# Designing a helical minibinder against a virion structural protein

The target is a virion structural protein, or possibly a single domain of one.

Target sequence: MSDSFQKQLLSGSTSGIGIPINATTSGSANTIHTAHPTNLHECWIAFCNNSANDVLVTLAIGGTGSTNLIPLTIPAGRGLVPVINGLVYTGSVAIKAWAATTGAIVAYGFVNEIVTI

The site combines strands and loops. It takes in target residues G27 to A29, the stretch from T31 to H41, the loop from T90 to V93 with nearby K96, and residues near both ends of the chain, including E113. The starting design is a 94-residue minibinder that faces this surface with helices 1 and 4.

Starting binder sequence: SLSKEERAREQTLEVLRRNAQFYVERGLMTSDEVERMLAEMARKGLSAGEMTRVMLETFRRIRDEHGIDDPEFEDEIADYETSARYLERDEAAQ

All structures and binding effects described here are computed predictions, and none has been measured. Each round applies mutations to the working design, the best binder at that point, and is judged against it.

## Helices 4 and 1 on the target surface

Round 1 makes D79→Y and R89→E, and the variant's predicted affinity falls sharply. In the starting design, binder D79 forms a hydrogen bond with target T34 and a salt bridge with K96, while binder R89 pairs with target E113. Tyrosine removes the first charge pair, and glutamate would turn the second into a repulsion. The variant has no reliable bound structure, and either mutation could be responsible. Both are dropped.

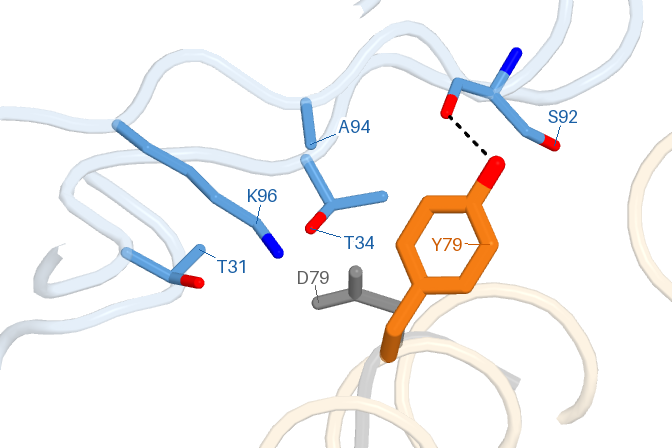
D79→Y near target T31, T34 and K96, with the old side chain in gray, the new one in orange and target residues in blue. Here and below, any dashes link polar atoms that lie close in one sampled model; some don't hold up in repeat predictions, and the text doesn't count them.

Round 2 tries Y86→R, and the binder is now predicted to bind far less readily. Binder Y86, on helix 4, lies against target A35, H36, P37 and H41 and forms a hydrogen bond with the backbone of T34. Arginine can donate hydrogen bonds, but its flexible, charged chain is probably a poor substitute for a rigid ring among histidines and a proline. The model cannot place this variant with confidence, so tyrosine stays.

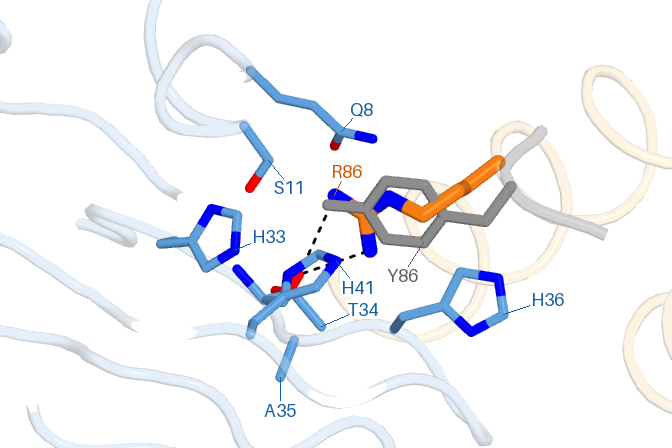
Y86→R beside target T34, A35, H36 and H41.

With K4→R in round 3, predicted binding stays about where it is. Binder K4, at the start of helix 1, only grazes target V115, T116 and I117. Arginine keeps the positive charge and rests against I117, but this peripheral contact appears to add little. The working design is unchanged.

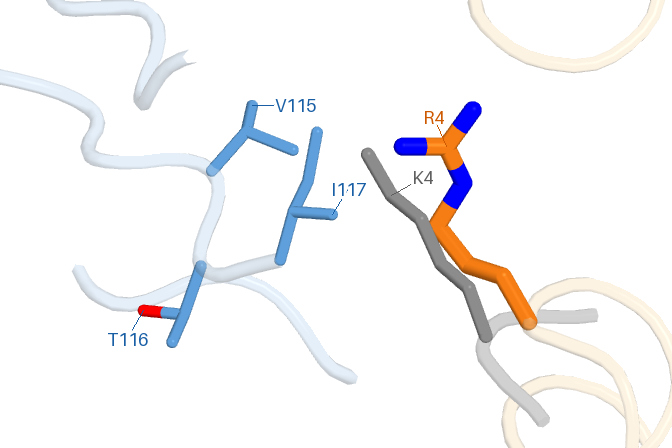
K4→R next to target V115, T116 and I117.

In round 4, R18→Y pushes predicted binding downward. Binder R18 reaches from helix 1 to form a hydrogen bond with the backbone of target G91. Arginine's length and its fan of donor groups suit an exposed loop backbone, and a stiff tyrosine may be unable to make the same approach. No dependable complex emerges, and R18 is retained.

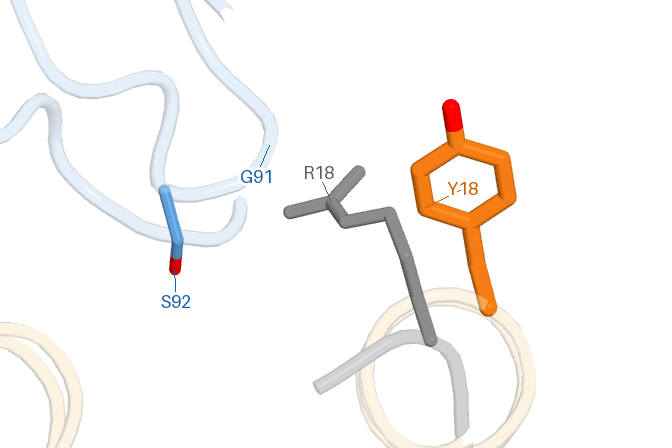
R18→Y near target G91 and S92.

Round 5 pairs K4→E with Y86→Q, and computed affinity drops steeply, leaving the binding mode uncertain. Glutamine is polar enough for hydrogen bonding but has no ring to lay against target H36, P37 and H41. That loss is the likelier cause, since binder K4 meets the target so lightly, although the charge reversal there is not tested alone. Neither mutation is kept.

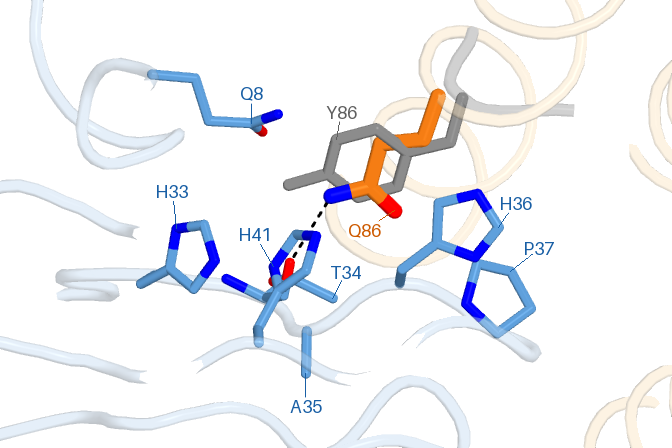
Y86→Q among target T34, H36, P37 and H41.

## Along helix 4 and around its edges

Round 6 introduces D75→F and D90→H, and the binder is expected to bind much less readily. Binder D75 only brushes target A29 and K96. Binder D90 forms a hydrogen bond with target H36 while sitting close to the like charge of E113. Histidine could ease that repulsion but may forfeit the hydrogen bond, and phenylalanine brings a large nonpolar ring to a mostly polar edge. With no trustworthy structure to separate these effects, both mutations are set aside.

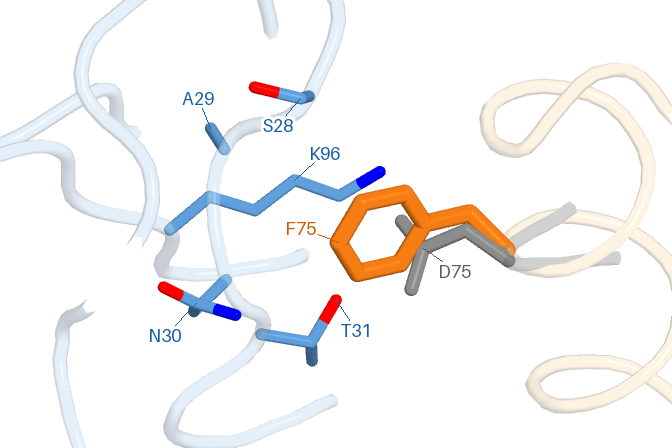
D75→F overlaid on the earlier design's pose, near target S28, A29 and K96.

If you make S83→N and D90→P, as round 7 does, predicted binding goes far down. Binder S83 sits against target P37 and forms a hydrogen bond with S92, in a space that may be tight for asparagine. Proline at position 90 cannot make aspartate's bond to target H36, and it tends to disrupt helices because it has no backbone NH. Both explanations are plausible, but the variant cannot be positioned reliably. It is discarded.

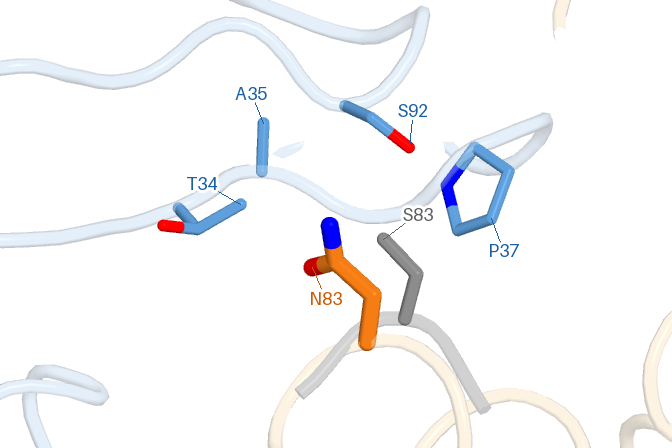
S83→N overlaid on the earlier design's pose, near target P37 and S92.

Round 8 combines R18→Q with L87→E, which moves modelled binding lower. Glutamine is shorter than arginine and may fall short of the target's G91 backbone. Binder L87 covers target P37, whose nonpolar ring offers nothing to a glutamate's charge. The bound arrangement becomes uncertain, the contributions cannot be separated, and both original residues stay.

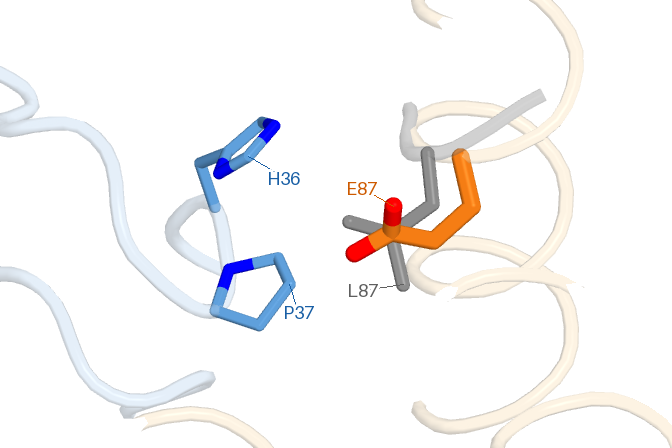
L87→E beside target H36 and P37.

Round 9 tests D32→A, and predicted affinity is essentially maintained. This position on binder helix 2 has no persistent contact with the target as either aspartate or alanine, which fits the neutral result. The mutation is not carried forward.

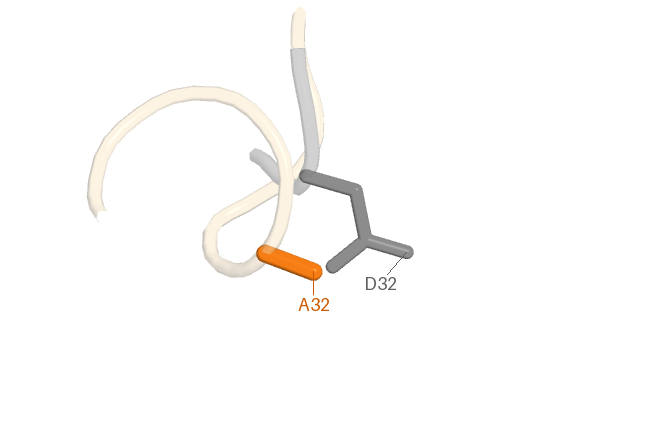
D32→A, with no target residue close enough to be drawn.

Round 10 makes K4→R together with D75→N, and the binder is now predicted to bind more readily. R4 just skims target V115. N75 forms a hydrogen bond with the backbone of target A29, which aspartate only brushed, and binder P71 comes to rest against target S28. An amide is about the size of a carboxylate but can donate hydrogen bonds as well as accept them, which is useful beside exposed backbone. Since K4→R alone is neutral in round 3, D75→N is the likelier source of the gain, though it is not tested by itself. Both mutations enter the working design.

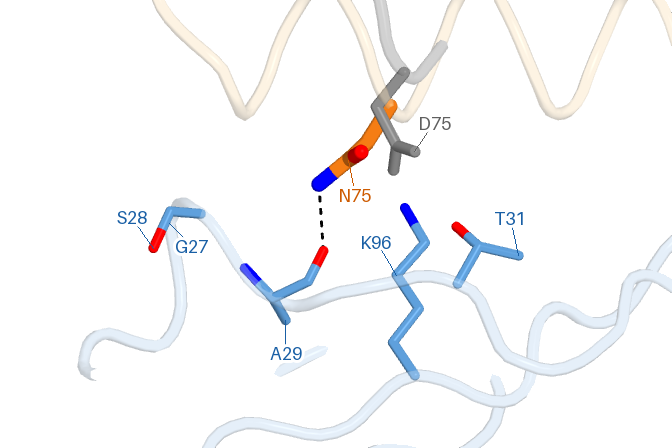
D75→N near target G27, S28, A29 and K96.

With Y86→N in round 11, predicted binding goes down by a large margin, and no credible complex is found. Asparagine is much shorter than tyrosine. It probably cannot both reach the target's T34 backbone and cover the surface from A35 to H41, so the amide that serves at binder position 75 is a poor match here. Y86 stays.

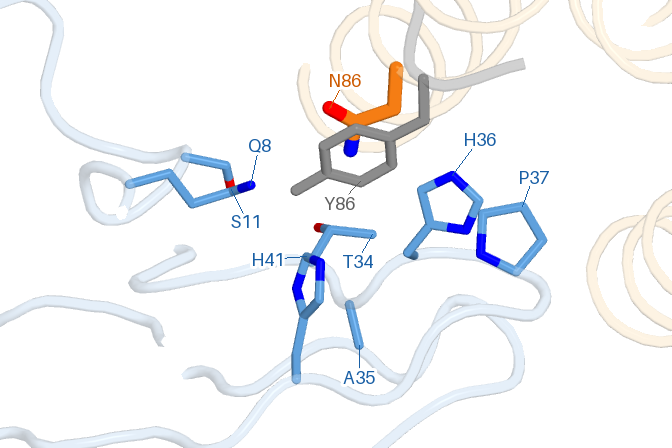
Y86→N among target T34, H36, P37 and H41.

Round 12 applies Y86→R to the updated working design, and it pushes computed binding steeply downward. As in round 2, the binder loses the ring that lies against target H36, P37 and H41, and its placement becomes unreliable. The new bond to target A29 evidently does not compensate, and the mutation is dropped.

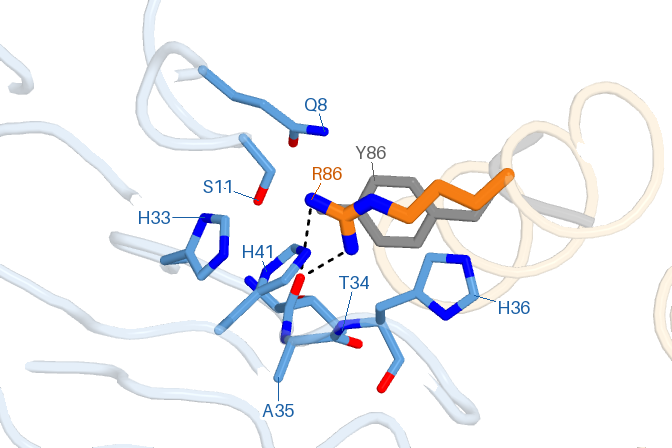
Y86→R in the updated binder, beside target T34, A35, H36 and H41.

## Helix 1 beside the target's loops

Round 13 makes T12→V, and predicted affinity increases. Binder T12 has no lasting target contact, whereas valine lightly meets target P37 and T38. The two side chains have nearly the same shape, with a methyl replacing the hydroxyl, so valine may simply be a better neighbor for the proline ring. The contact is faint and may not explain the whole gain. V12 is kept.

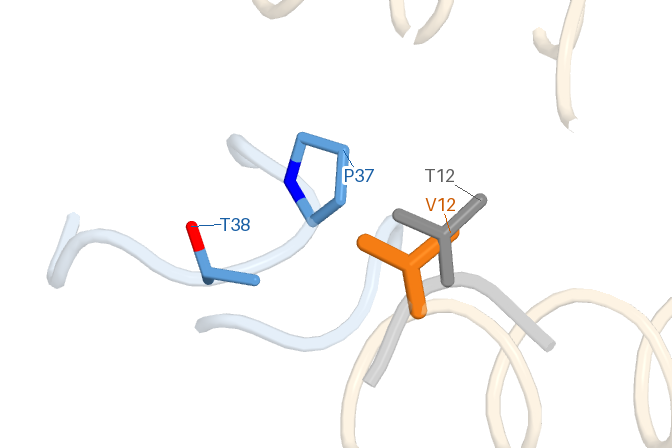
T12→V next to target P37 and T38.

Round 14 tries N19→F, and the binder is expected to bind more readily. Binder N19 only grazes target S92, while the larger phenylalanine settles against it. The ring plausibly fills space beside this loop and extends the surface that helix 1 covers. F19 joins the working design.

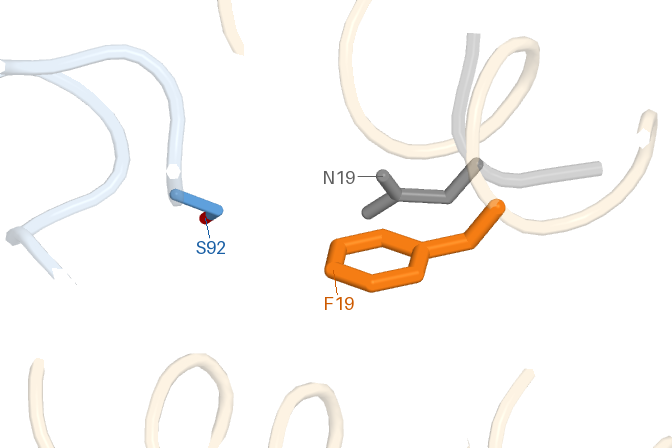
N19→F beside target S92.

## Helix 4 and the surrounding helices

If you make Y86→F and D90→I, as in round 15, modelled binding falls a long way. Phenylalanine keeps the ring but lacks the hydroxyl, so it presumably loses the bond to the target's T34 backbone. Isoleucine removes the like charge near target E113, along with the side chain's ability to bond to H36. The variant has no dependable bound structure, and the paired change leaves open whether phenylalanine alone would be tolerated. Neither is adopted.

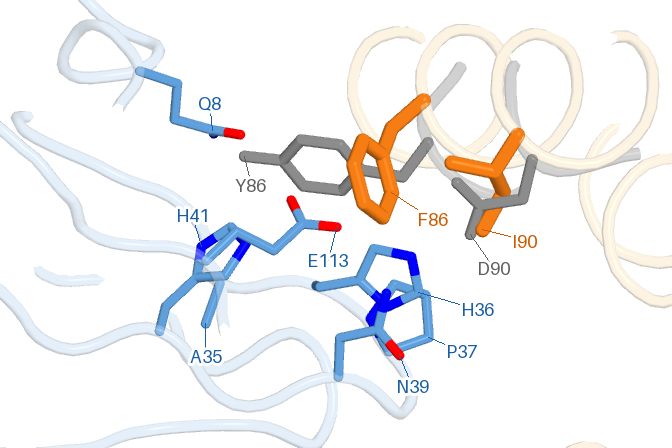
Y86→F and D90→I overlaid on the earlier design's pose, near target H36, P37, H41 and E113.

In round 16, A42→E and H66→K together push predicted binding upward. These positions lie on binder helices 2 and 3, and neither holds a contact with the target before or after mutation. The contacts therefore do not explain the result. An effect on the binder's own fold or surface charge is possible, but neither mutation can be singled out. Both are carried forward.

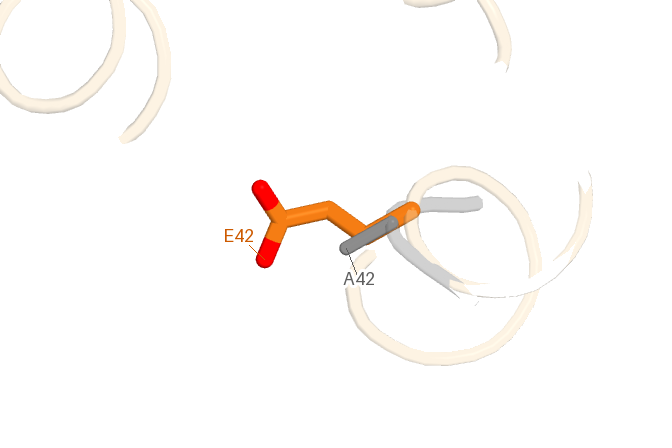
A42→E, with no target residue near enough to appear.

Round 17 tests D79→Q, and computed affinity decreases sharply. In the working design, binder D79 forms hydrogen bonds with target T31 and T34 as well as its salt bridge with K96. Glutamine remains polar but is longer and uncharged, and the model no longer settles on a complex. Together with round 1, this suggests that the site wants a short, negatively charged side chain. D79 stays.

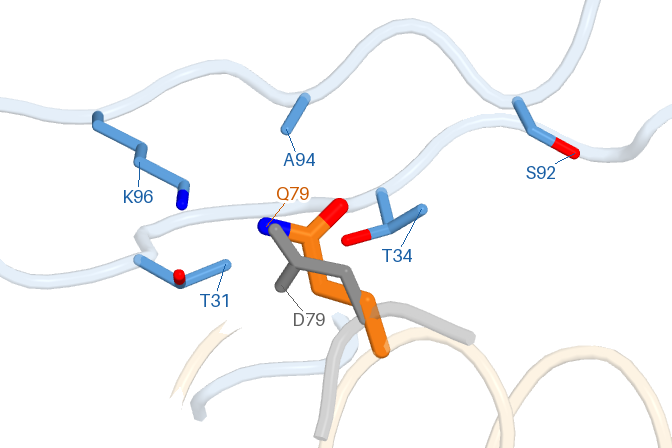
D79→Q overlaid on the earlier design's pose, near target T31, T34 and K96.

Round 18 makes N75→F and S83→V, and the binder is predicted to bind less readily. F75 leans on target S28 in place of asparagine's bond to the A29 backbone. V83 meets target P37 but gives up serine's bond to S92. Elsewhere, binder V15 gains contact with P37, while binder Q11 loses a hydrogen bond to target T90. Exchanging these polar bonds for nonpolar contact appears to be a poor trade, though the share of each mutation is unknown. Both are dropped.

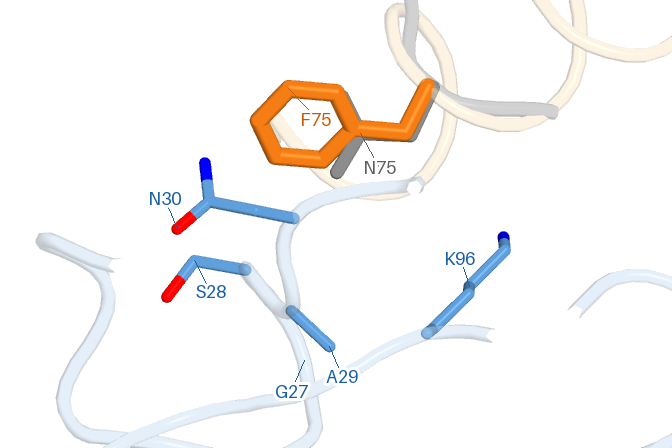
N75→F near target S28, A29 and K96.

With Q11→H and N75→Y in round 19, predicted binding goes down heavily. Binder Q11 lies against target T38 and forms hydrogen bonds with T90 and the backbone of P37, bridging neighboring loops in a way that a shorter, stiffer histidine may not manage. Tyrosine at position 75 probably loses the bond to target A29. The variant cannot be placed reliably, so the cause remains unresolved and the working design stands.

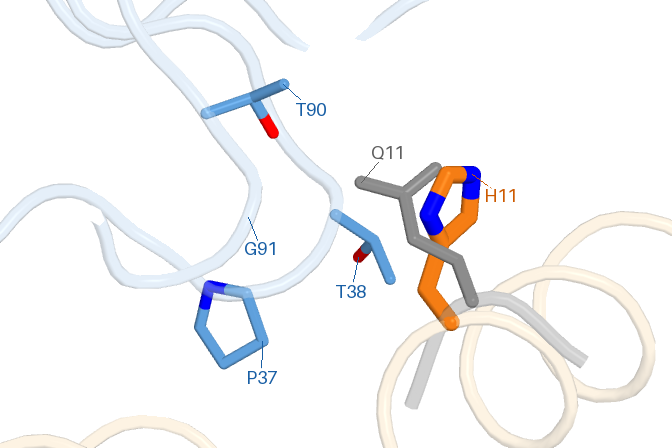
Q11→H overlaid on the earlier design's pose, near target P37, T38 and T90.

## The assembled interface

The best design is the one from round 16, carrying K4→R, T12→V, N19→F, A42→E, H66→K and D75→N. Its predicted binding is far better than that of the starting design, and its interface is modelled with confidence.

Final binder sequence: SLSREERAREQVLEVLRRFAQFYVERGLMTSDEVERMLAEMERKGLSAGEMTRVMLETFRRIRDEKGIDDPEFENEIADYETSARYLERDEAAQ

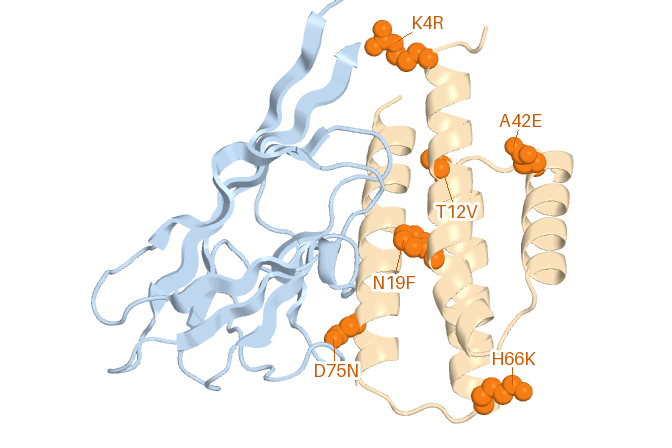
The final complex, with the target in pale blue, the binder in pale orange and side chains that differ from the start as orange spheres.

## What this target wants from a binder

The predictions favor keeping the center of helix 4 intact. Binder position 86 wants tyrosine, with a ring for target A35, H36, P37 and H41 and a hydrogen bond to the T34 backbone. Position 79 wants aspartate for target T31, T34 and K96, and binder E76 also pairs with K96 in the final model. Single substitutions at 79 and 86 all carry large predicted losses.

Around that center, the models favor a small hydroxyl at binder position 83 for target S92, leucine at 87 for P37, arginine at 89 for E113 and aspartate at 90 for H36. These positions are changed only in paired mutations, so their individual importance is less certain. Position 75 appears to suit asparagine, which bonds to the target's A29 backbone.

On helix 1, the predictions favor arginine at 18 for the backbone of target G91 and S92, and more tentatively glutamine at 11 to link P37 and T90. Nonpolar side chains help where the original residue makes little contact, as with V12 near target P37 and F19 against S92. Binder E42 and K66 are favored as a pair, for reasons the interface does not show.

The predictions argue against replacing the ring at 86 with a polar or charged chain, or removing the negative charge at 79. Aromatics at 75 and nonpolar replacements for established hydrogen bonds also appear only in variants with weaker predicted binding. The favored approach is to preserve the existing polar bonds and add contact at their margins.